# Antibody Recognition of an Opossum Galectin

The target, a galectin from *Monodelphis domestica*: GQDKVEIHHMDLKQGMTLKLKGKINDDANGFVINLGQSPGNLDLHFNPRFGEKTIVCNSQNGGRWEQEHRDDHVCFSPGTEIKLTVTLEEDEFQVKLPDGHQVKFPNRRKCSHLPYCCVEGGISLTSFKLD

The starting antibody Fv, with heavy (HC) and light (LC) chains each numbered sequentially: VH: EVQLVQSGAEVKKPGASVKVSCKASGYTFTKYFIYWVRQAPGQGLEWIGEINIAVDIRNFNEKFKSRATLTVDTSTSTAYLELSSLRSEDTAVYYCARIPPEQYWGQGTLVTVSS VL: DIQMTQSPSSLSASVGDRVTITCKASQNIFFFLAWFQQKPGKAPKGLIYSADNLKSGVPSRFSGSGSGTDFTLTISSLQPEDFATYYCQQYFSVSLTFGQGTKVEIK

Backbone model:
């Protein structure tokens, strides 16, 4: 969709950190950050939903969604620029929110390398860094 | 040491097919894409396609999509490019590579297509 | 497709010279840019990945810089073995695309 950014050859490895900055649209209902091997093969789907007041995380294997995890710590304000930090570890993803709260999600496939990233929905990506 | 070793030169007639092999060593074969690129004499580089071995998914340059087949044999850590319905303009050096993020290139395979 | 434009197309330089080659992308590719070297009749050899990361075994006289749309490869002191054609290549999108190349010749 509109404002969708896809990266197909990202090199996010275990122990590395992905730092994303984006501006949340004034009328946003939520946004999506997907990390994985390809579209339909996601190791982390990270979906803050403003109407539901929750962050939904999941994985996707061959197009099939798996078991949701939810975290109600939504600290995002429409119309602001935010920073998210994603760390890939052997057993889990750690997503650090703007206020320092961490959302954890299991690394179900124990992947050590992620080539795919997609940012879409009510956020416009302004910065993308790996370190 | 990462190495990509390709099969030898081929001479083909128009309408035939060619299959180029690429044996990888020095890394975990299934964790990285294999890319195929060609270079016609005196020309720049042209991406043919890629395979994500971990999930068995392929992407192609639209120009080659109907004629190129990418396969792997994970037991031998070998990738294959098959290009069918060859034309004289397919004469080129064909490379396999592990390009993003670090670049490792095979030595190249010259395919000559002539009547 | 993302167009990659290199400048200059060719240049002549002497051993010891500082050489600068630029590469411009038709849209933001962040840091997803690689540089490689190719000598006649030889396979390409990787130099730089992620815009500014030197590949292991590549001499430190090679460096890369830039992000977004404008990128630079620098050779701080040209050596005899550096006479070659240099290419940039983006890997942001599914479709990989290459610059047209910059031939570095001995003066």
């Amino acid at each position: 969709g509109q404002d969708k950014v896809e990266i197909h050859h990202m090199d996010l490895k275990q122990g590395m950190t992905l730092k994303l900055k984006g501006k949340i649209n004034d009328d946003a209902n939520g946004f999506v950050i997907n990390l994985g091997q390809s579209p339909g093969n996601l190791d982390l789907h990270f979906n803050p939903r403003f109407g539901e007041k929750t962050i939904v995380c999941n994985s996707q294997n061959g197009g099939r969604w798996e078991q949701e995890h939810r975290d109600d710590h939504v600290c995002f304000s429409p119309g602001t620029e935010i920073k998210l930090t994603v760390t890939l570890e052997e057993d889990e993803f750690q997503v650090k929110l703007p206020d320092g709260h961490q959302v954890k999600f299991p690394n179900r496939r124990k992947c050590s390398h992620l080539p795919y990233c997609c940012v879409e929905g009510g956020i416009s990506l302004t910065s993308f860094k790996l370190d | 040491e990462v190495q990509l070793v390709q099969s030898g030169a081929e001479v083909k007639k128009p309408g035939a097919s060619v299959k180029v092999s690429c044996k990888a060593s020095g890394y975990t074969f299934t964790k990285y894409f294999i890319y195929w690129v060609r270079q016609a004499p005196g020309q720049g580089l042209e991406w043919i396609g890629e395979i994500n071995i971990a999930v068995d998914i392929r992407n192609f340059n639209e120009k080659f999509k109907s004629r190129a087949t990418l396969t792997v044999d994970t037991s031998t850590s070998t990738a294959y490019l098959e290009l069918s319905s060859l034309r004289s303009e397919d004469t080129a050096v064909y490379y396999c590579a592990r390009i993003p993020p670090e670049q490792y290139w095979g030595q190249g395979t010259l395919v000559t297509v002539s009547s | 497709d993302i167009q990659m434009t290199q400048s200059p197309s060719s240049l002549s330089a002497s051993v010891g010279d500082r050489v600068t080659i630029t590469c411009k992308a038709s849209q933001n590719i962040f840091f997803f840019l690689a540089w490689f070297q190719q000598k006649p009749g030889k396979a390409p050899k990787g130099l730089i990945y992620s815009a500014d990361n030197l590949k292991s075994g590549v001499p430190s006289r090679f460096s890369g810089s830039g992000s977004g749309t404008d990128f630079t490869l620098t050779i701080s002191s040209l050596q005899p073995e550096d006479f070659a054609t240099y290419y940039c290549q983006q890997y942001f999108s599914v479709s990989l695309t290459f610059g047209q190349g910059t031939k570095v010749e001995i003066k």

All structures and changes in binding described here are computed, not measured.

## Round 1: LC V94L

LC V94, in CDR-L3, rests against target H8. Lengthening it to leucine leaves predicted binding about the same, so the starting design remains the reference. Leucine meets the same histidine, and its extra carbon apparently adds nothing useful.

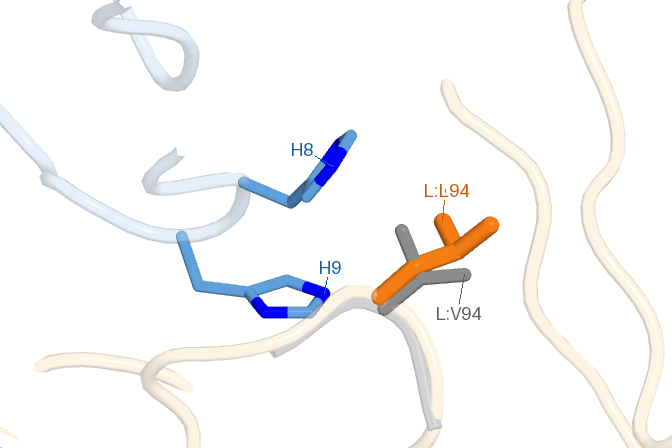
LC V94L near target H8 and H9, with the old side chain gray, the new one orange and target residues blue. Here and below, any dashes link polar atoms that lie close in one sampled model; the text follows the consensus of the predictions, so the two can differ.

## Round 2: LC S93R

Arginine replaces LC S93, whose backbone hydrogen-bonds to target H9. The variant is predicted to bind far more weakly and is dropped. It cannot be placed reliably on the target, so its contacts are unknown, though a long, positive side chain may disturb this part of the loop.

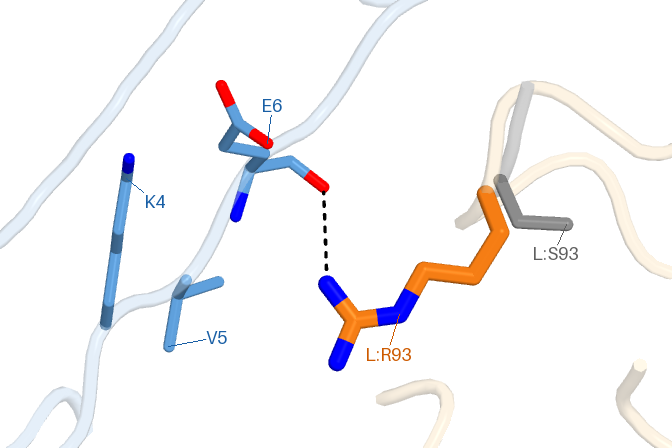
LC S93R beside target K4, V5 and E6.

## Round 3: LC V94E

LC V94, in contact with target H8, now becomes glutamate. This is expected to hurt, and valine stays. No dependable bound structure emerges. Since leucine is tolerated, the cost plausibly comes from charge rather than size.

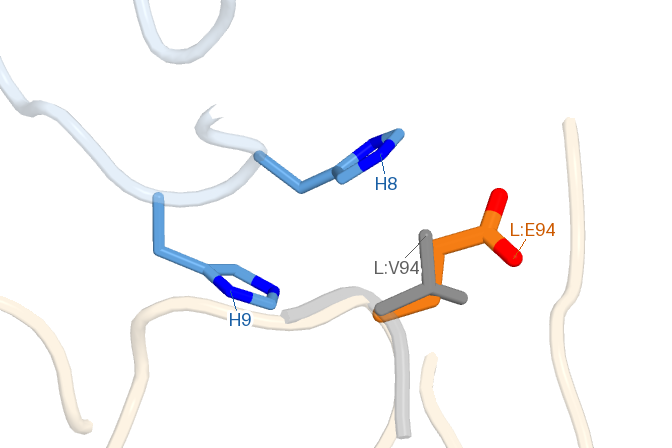
LC V94E with target H8 and H9.

## Round 4: LC F30Q

In CDR-L1, the ring of LC F30 lies against target L125. With glutamine in its place, the design is predicted to bind much more weakly, and the reference stands. The new geometry is uncertain, but a polar amide is probably a poor substitute for an aromatic ring beside leucine.

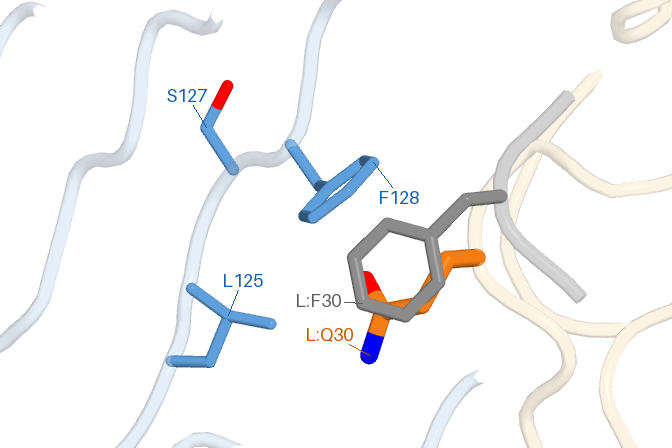
LC F30Q near target L125, S127 and F128.

## Round 5: LC F92K

Lysine replaces LC F92, which touches target V5 and I7 and forms a backbone-to-backbone hydrogen bond with target H8. The edit is expected to help greatly, and this design becomes the reference.

Lysine keeps the backbone bond and the I7 contact, while LC F30 picks up target V5 and HC Y32 gains target K13. Lysine's hydrocarbon stem may supply enough packing, while removing the ring lets neighboring residues settle more favorably.

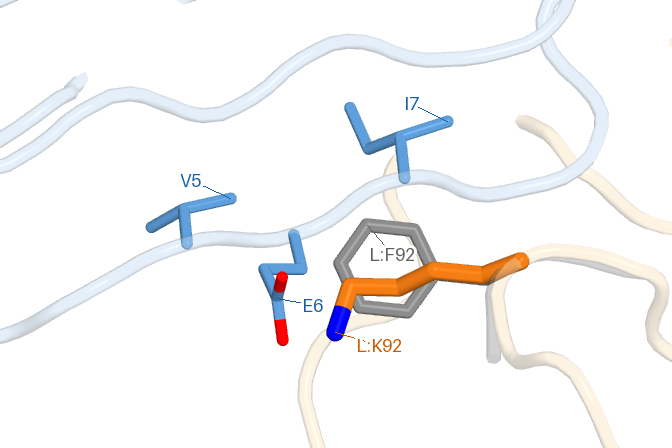
LC F92K alongside target V5, E6 and I7.

## Round 6: HC I57M

HC I57, in CDR-H2, only grazes target S38 and N41. A methionine variant is predicted to bind more weakly and is not kept. Methionine makes fuller contact with S38, so the contacts do not readily explain the loss; ordering a more flexible side chain may be costly.

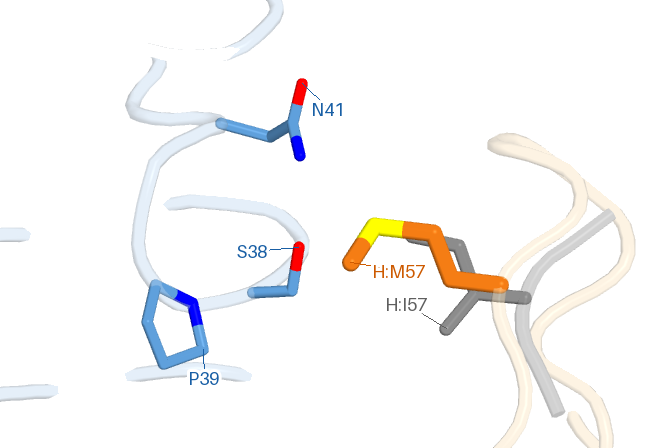
HC I57M near target S38, P39 and N41.

## Round 7: HC K31L, HC F33L and LC F30G

Leucines replace HC K31, whose backbone hydrogen-bonds to target H113, and HC F33, which meets target H9 and P115. Glycine replaces LC F30, now nestled against target V5, I7, L125 and F128. Together, the edits are expected to hurt severely, and none is retained.

The complex has no trustworthy arrangement. Losing the LC F30 ring is a plausible cause, given round 4, but the HC edits may also contribute.

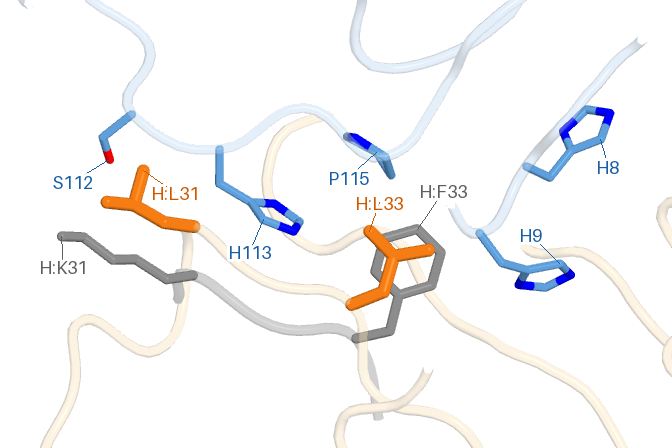
HC F33L and HC K31L with target H8, H9, S112, H113 and P115.

## Round 8: HC I99L

HC I99, in CDR-H3, has no persistent contact with the target and is exchanged for its isomer, leucine. The result is predicted to bind far more weakly, so isoleucine stays. Leucine also lacks a lasting contact, leaving the loss unexplained at the interface. Isoleucine's branch near the backbone may support the loop's shape.

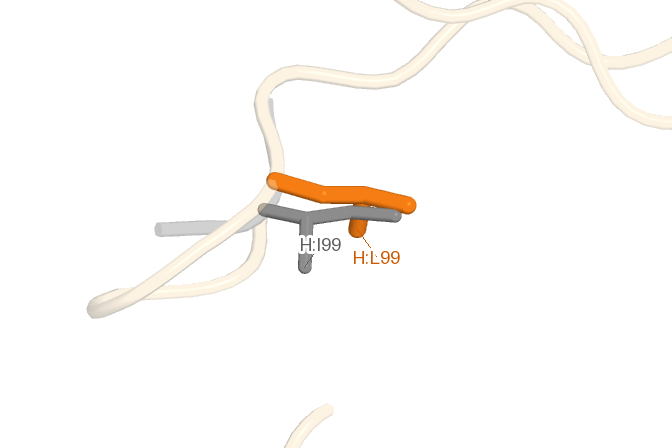
HC I99L, with no target residue near enough to show.

## Round 9: HC K31D, HC A54K and LC V94A

HC K31, bonded through its backbone to target H113, becomes aspartate. HC A54, with no regular target partner, becomes lysine, and LC V94, against target H8, becomes alanine. This combination is predicted to bind more tightly, and all three edits enter the reference.

HC D31 leans on target H113, HC K54 brushes target Q37, and LC A94 still reaches target H8. HC E50 gains packing against target H9, while the contact of HC Y32 with target K13 and a hydrogen bond from HC N52 to target Q37 disappear. Aspartate may suit the neighboring histidine better than lysine does, but no single edit can be credited.

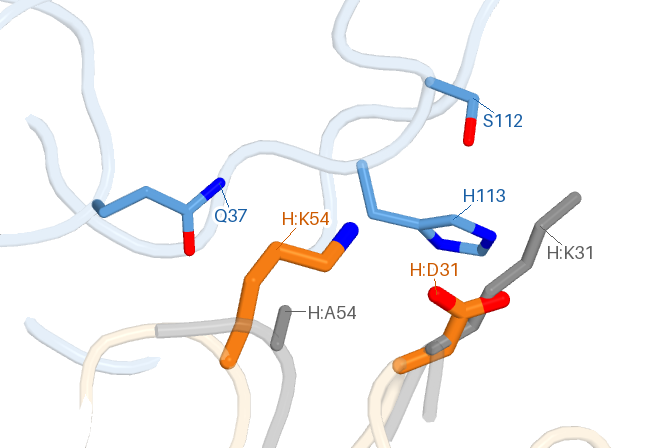
HC K31D and HC A54K near target Q37, S112 and H113.

## Round 10: HC E50Y, HC N52R and HC I99L

Tyrosine replaces HC E50, which touches and hydrogen-bonds to target H9. Arginine replaces HC N52, still bonded to the backbone of target Q37, and leucine replaces HC I99, which now reaches target H9. The set is expected to hurt greatly and is discarded.

HC Y50 touches H9 without a hydrogen bond, HC L99 loses steady contact, and LC Y91 loses its backbone bond to that histidine. HC R52 adds a bond to the side chain of target Q37, apparently too little compensation. Round 8 suggests that HC I99L could account for much of the loss.

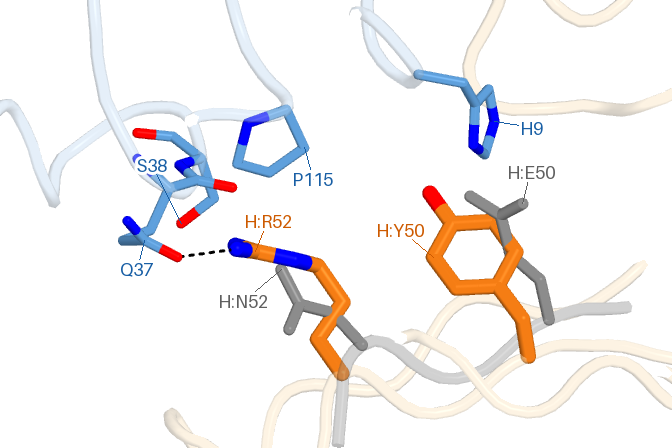
HC N52R and HC E50Y with target H9, Q37, S38 and P115.

## Round 11: HC P101G

HC P101, in CDR-H3, sits against target D11. Changing it to glycine is expected to help, and the edit joins the reference.

Glycine scarcely reaches D11, but neighboring HC P100 gains contact with target H9 and M10, and HC V55 with target N41. LC F30 loses target I7. Releasing proline's backbone constraint probably lets the loop fit more closely.

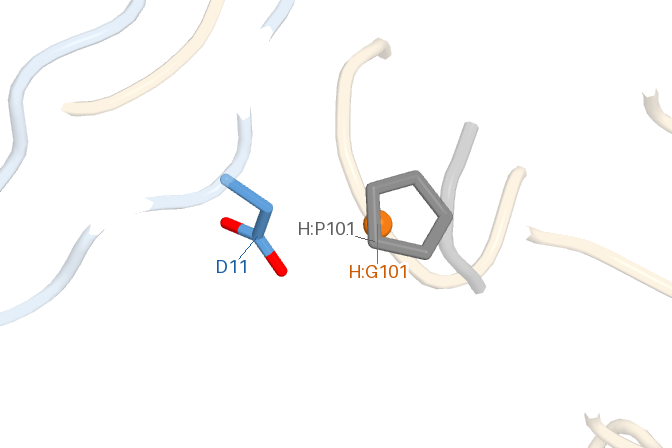
HC P101G beside target D11.

## Round 12: HC F33Y, HC P100L and LC F32Y

Tyrosines replace HC F33, against target H9 and P115, and LC F32, against target I7, M10 and F128. Leucine replaces HC P100, which spans target H9, M10 and D11. The design is predicted to bind much more weakly, leaving the reference unchanged.

Both rings keep their partners, and LC Y32 adds contact with target H9 and a hydrogen bond to the backbone of target M10. However, HC L100 loses target M10, HC D31 loses target H113, and HC V55 loses target N41. Burying hydroxyls or reshaping CDR-H3 could be responsible; the effects cannot be separated.

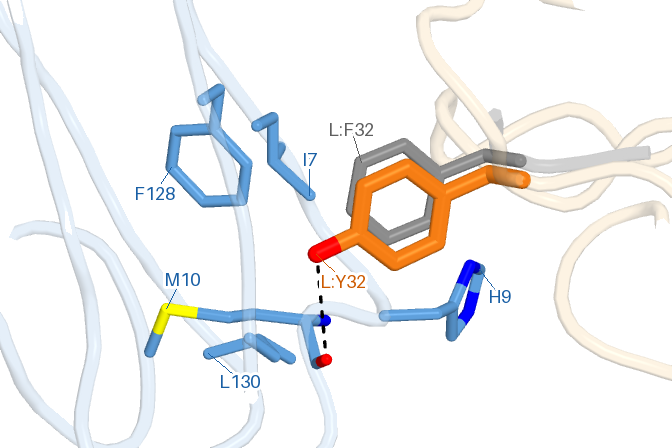
LC F32Y among target I7, H9, M10, F128 and L130.

## Round 13: HC Y32T

HC Y32, now resting on target H113, becomes threonine. Little change in binding is predicted, and the reference keeps tyrosine. Threonine makes no sustained target contact, and HC V55 loses target N41, suggesting that neither contact is essential.

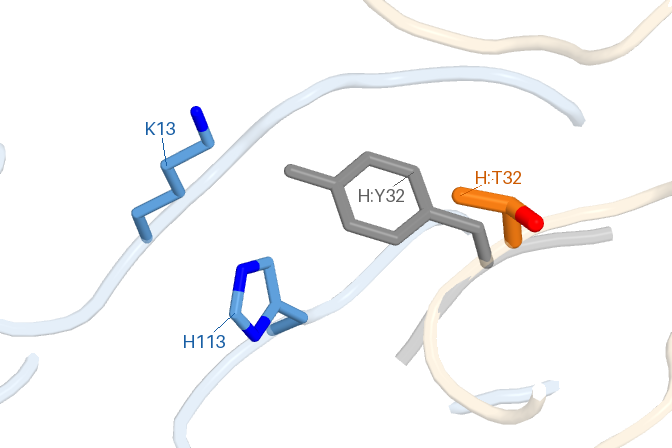
HC Y32T near target K13 and H113.

## Round 14: HC D31E, HC N52E and HC G101S

Glutamates replace HC D31, against target H113, and HC N52, bonded to the backbone of target Q37. Serine replaces HC G101, which skims target D11. These edits are expected to hurt substantially and are set aside.

HC E31 and HC S101 form hydrogen bonds to target S112 and D11, respectively. HC E52 touches target Q37 but loses the backbone bond, perhaps because a carboxylate cannot donate one. Packing elsewhere against target H9, M10 and N41 also diminishes, so the new bonds may come at the expense of overall fit.

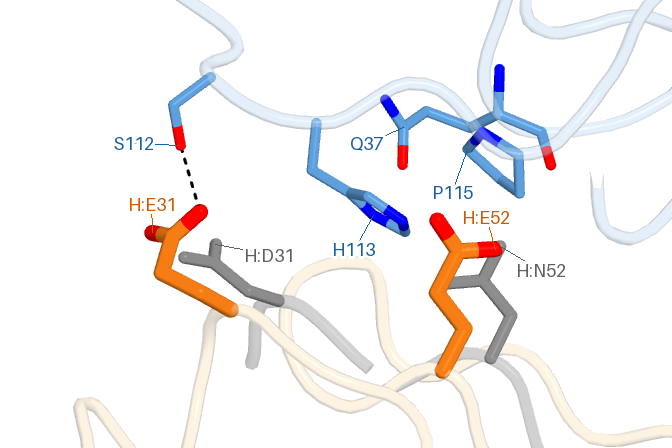
HC N52E and HC D31E with target Q37, S112, H113 and P115.

## Round 15: HC I99L, HC P100R and LC S93D

HC I99, against target H9, becomes leucine, and HC P100, across target H9, M10 and D11, becomes arginine. LC S93, whose backbone bonds to target H9, becomes aspartate. The variant is predicted to bind more weakly and is not adopted.

HC R100 keeps proline's partners, reaches target P115 and bonds to the backbone of target M10. LC D93 preserves its backbone bond. Target H9 loses HC E50 and HC residue 99 as partners but gains HC Y35. The new contacts may partly offset the leucine's cost.

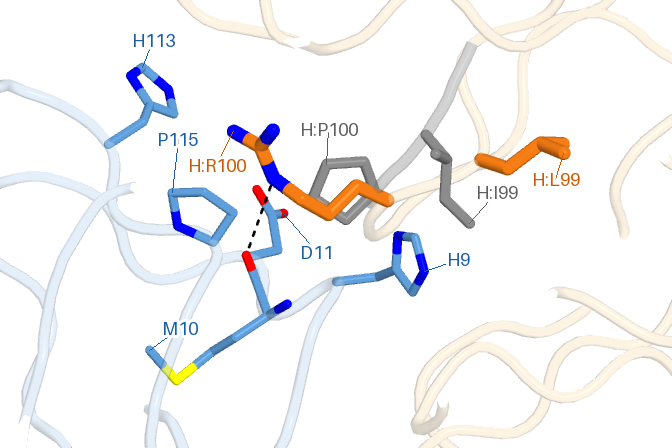
HC P100R and HC I99L near target H9, M10, D11, H113 and P115.

## Round 16: HC Y32V

Valine takes the place of HC Y32 beside target H113. Binding is expected to stay about the same, and the reference holds. Like threonine, valine has no lasting target contact, further suggesting that this ring is dispensable.

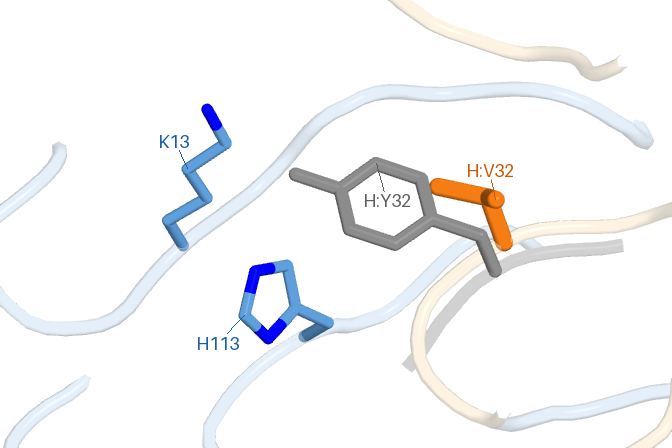
HC Y32V with target K13 and H113.

## Round 17: LC Y91T

LC Y91 both lies against target H9 and hydrogen-bonds to it through the backbone. Substituting threonine is predicted to make little difference, so tyrosine remains. The packing disappears but the bond survives, implying that the backbone matters more here than the ring.

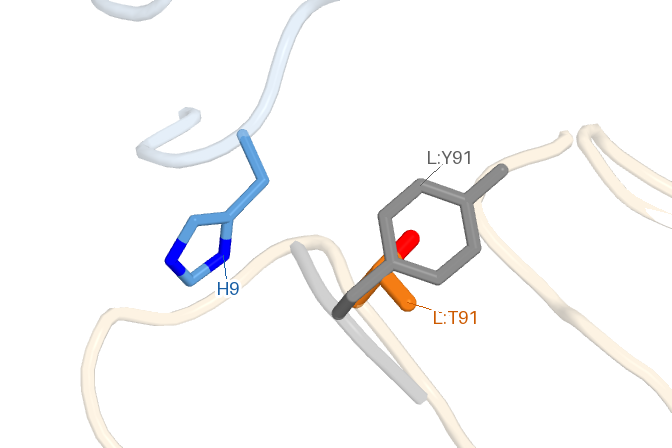
LC Y91T beside target H9.

## The resulting design and the target's preferences

The best design is the reference from round 11, carrying HC K31D, A54K and P101G with LC F92K and V94A. It is predicted to bind far more tightly than the start, through a confidently modelled interface.

Its sequence: VH: EVQLVQSGAEVKKPGASVKVSCKASGYTFTDYFIYWVRQAPGQGLEWIGEINIKVDIRNFNEKFKSRATLTVDTSTSTAYLELSSLRSEDTAVYYCARIPGEQYWGQGTLVTVSS VL: DIQMTQSPSSLSASVGDRVTITCKASQNIFFFLAWFQQKPGKAPKGLIYSADNLKSGVPSRFSGSGSGTDFTLTISSLQPEDFATYYCQQYKSASLTFGQGTKVEIK

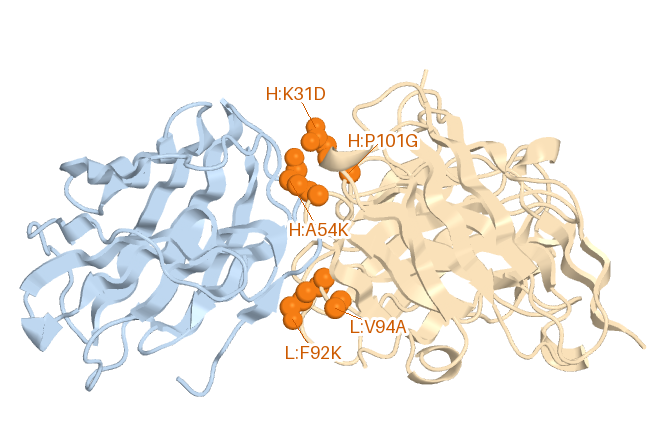
The final complex, with the target pale blue, the binder pale orange and side chains that differ from the start as orange spheres.

The predictions favor a binder that encloses target H9, with hydrogen bonds from HC E50 and the backbones of LC Y91 and S93, and nonpolar packing from HC F33, I99 and P100 and LC L96. Alongside, the aromatic rings of LC F30, F31 and F32 cover the hydrophobic patch formed by target V5, I7, M10, L125, F128 and L130. The amide of HC N52 holds the backbone of target Q37.

Lysine is favored over phenylalanine at LC 92, and glycine over proline at HC 101. HC D31, HC K54 and LC A94 are supported only as a group, while HC 32 and LC 91 tolerate smaller side chains. The predictions argue against removing the LC F30 ring, placing arginine at LC 93 or glutamate at LC 94, and making even the conservative edits HC I57M and I99L. They also discourage pursuing extra hydrogen bonds at the expense of the fit around target H9 and M10.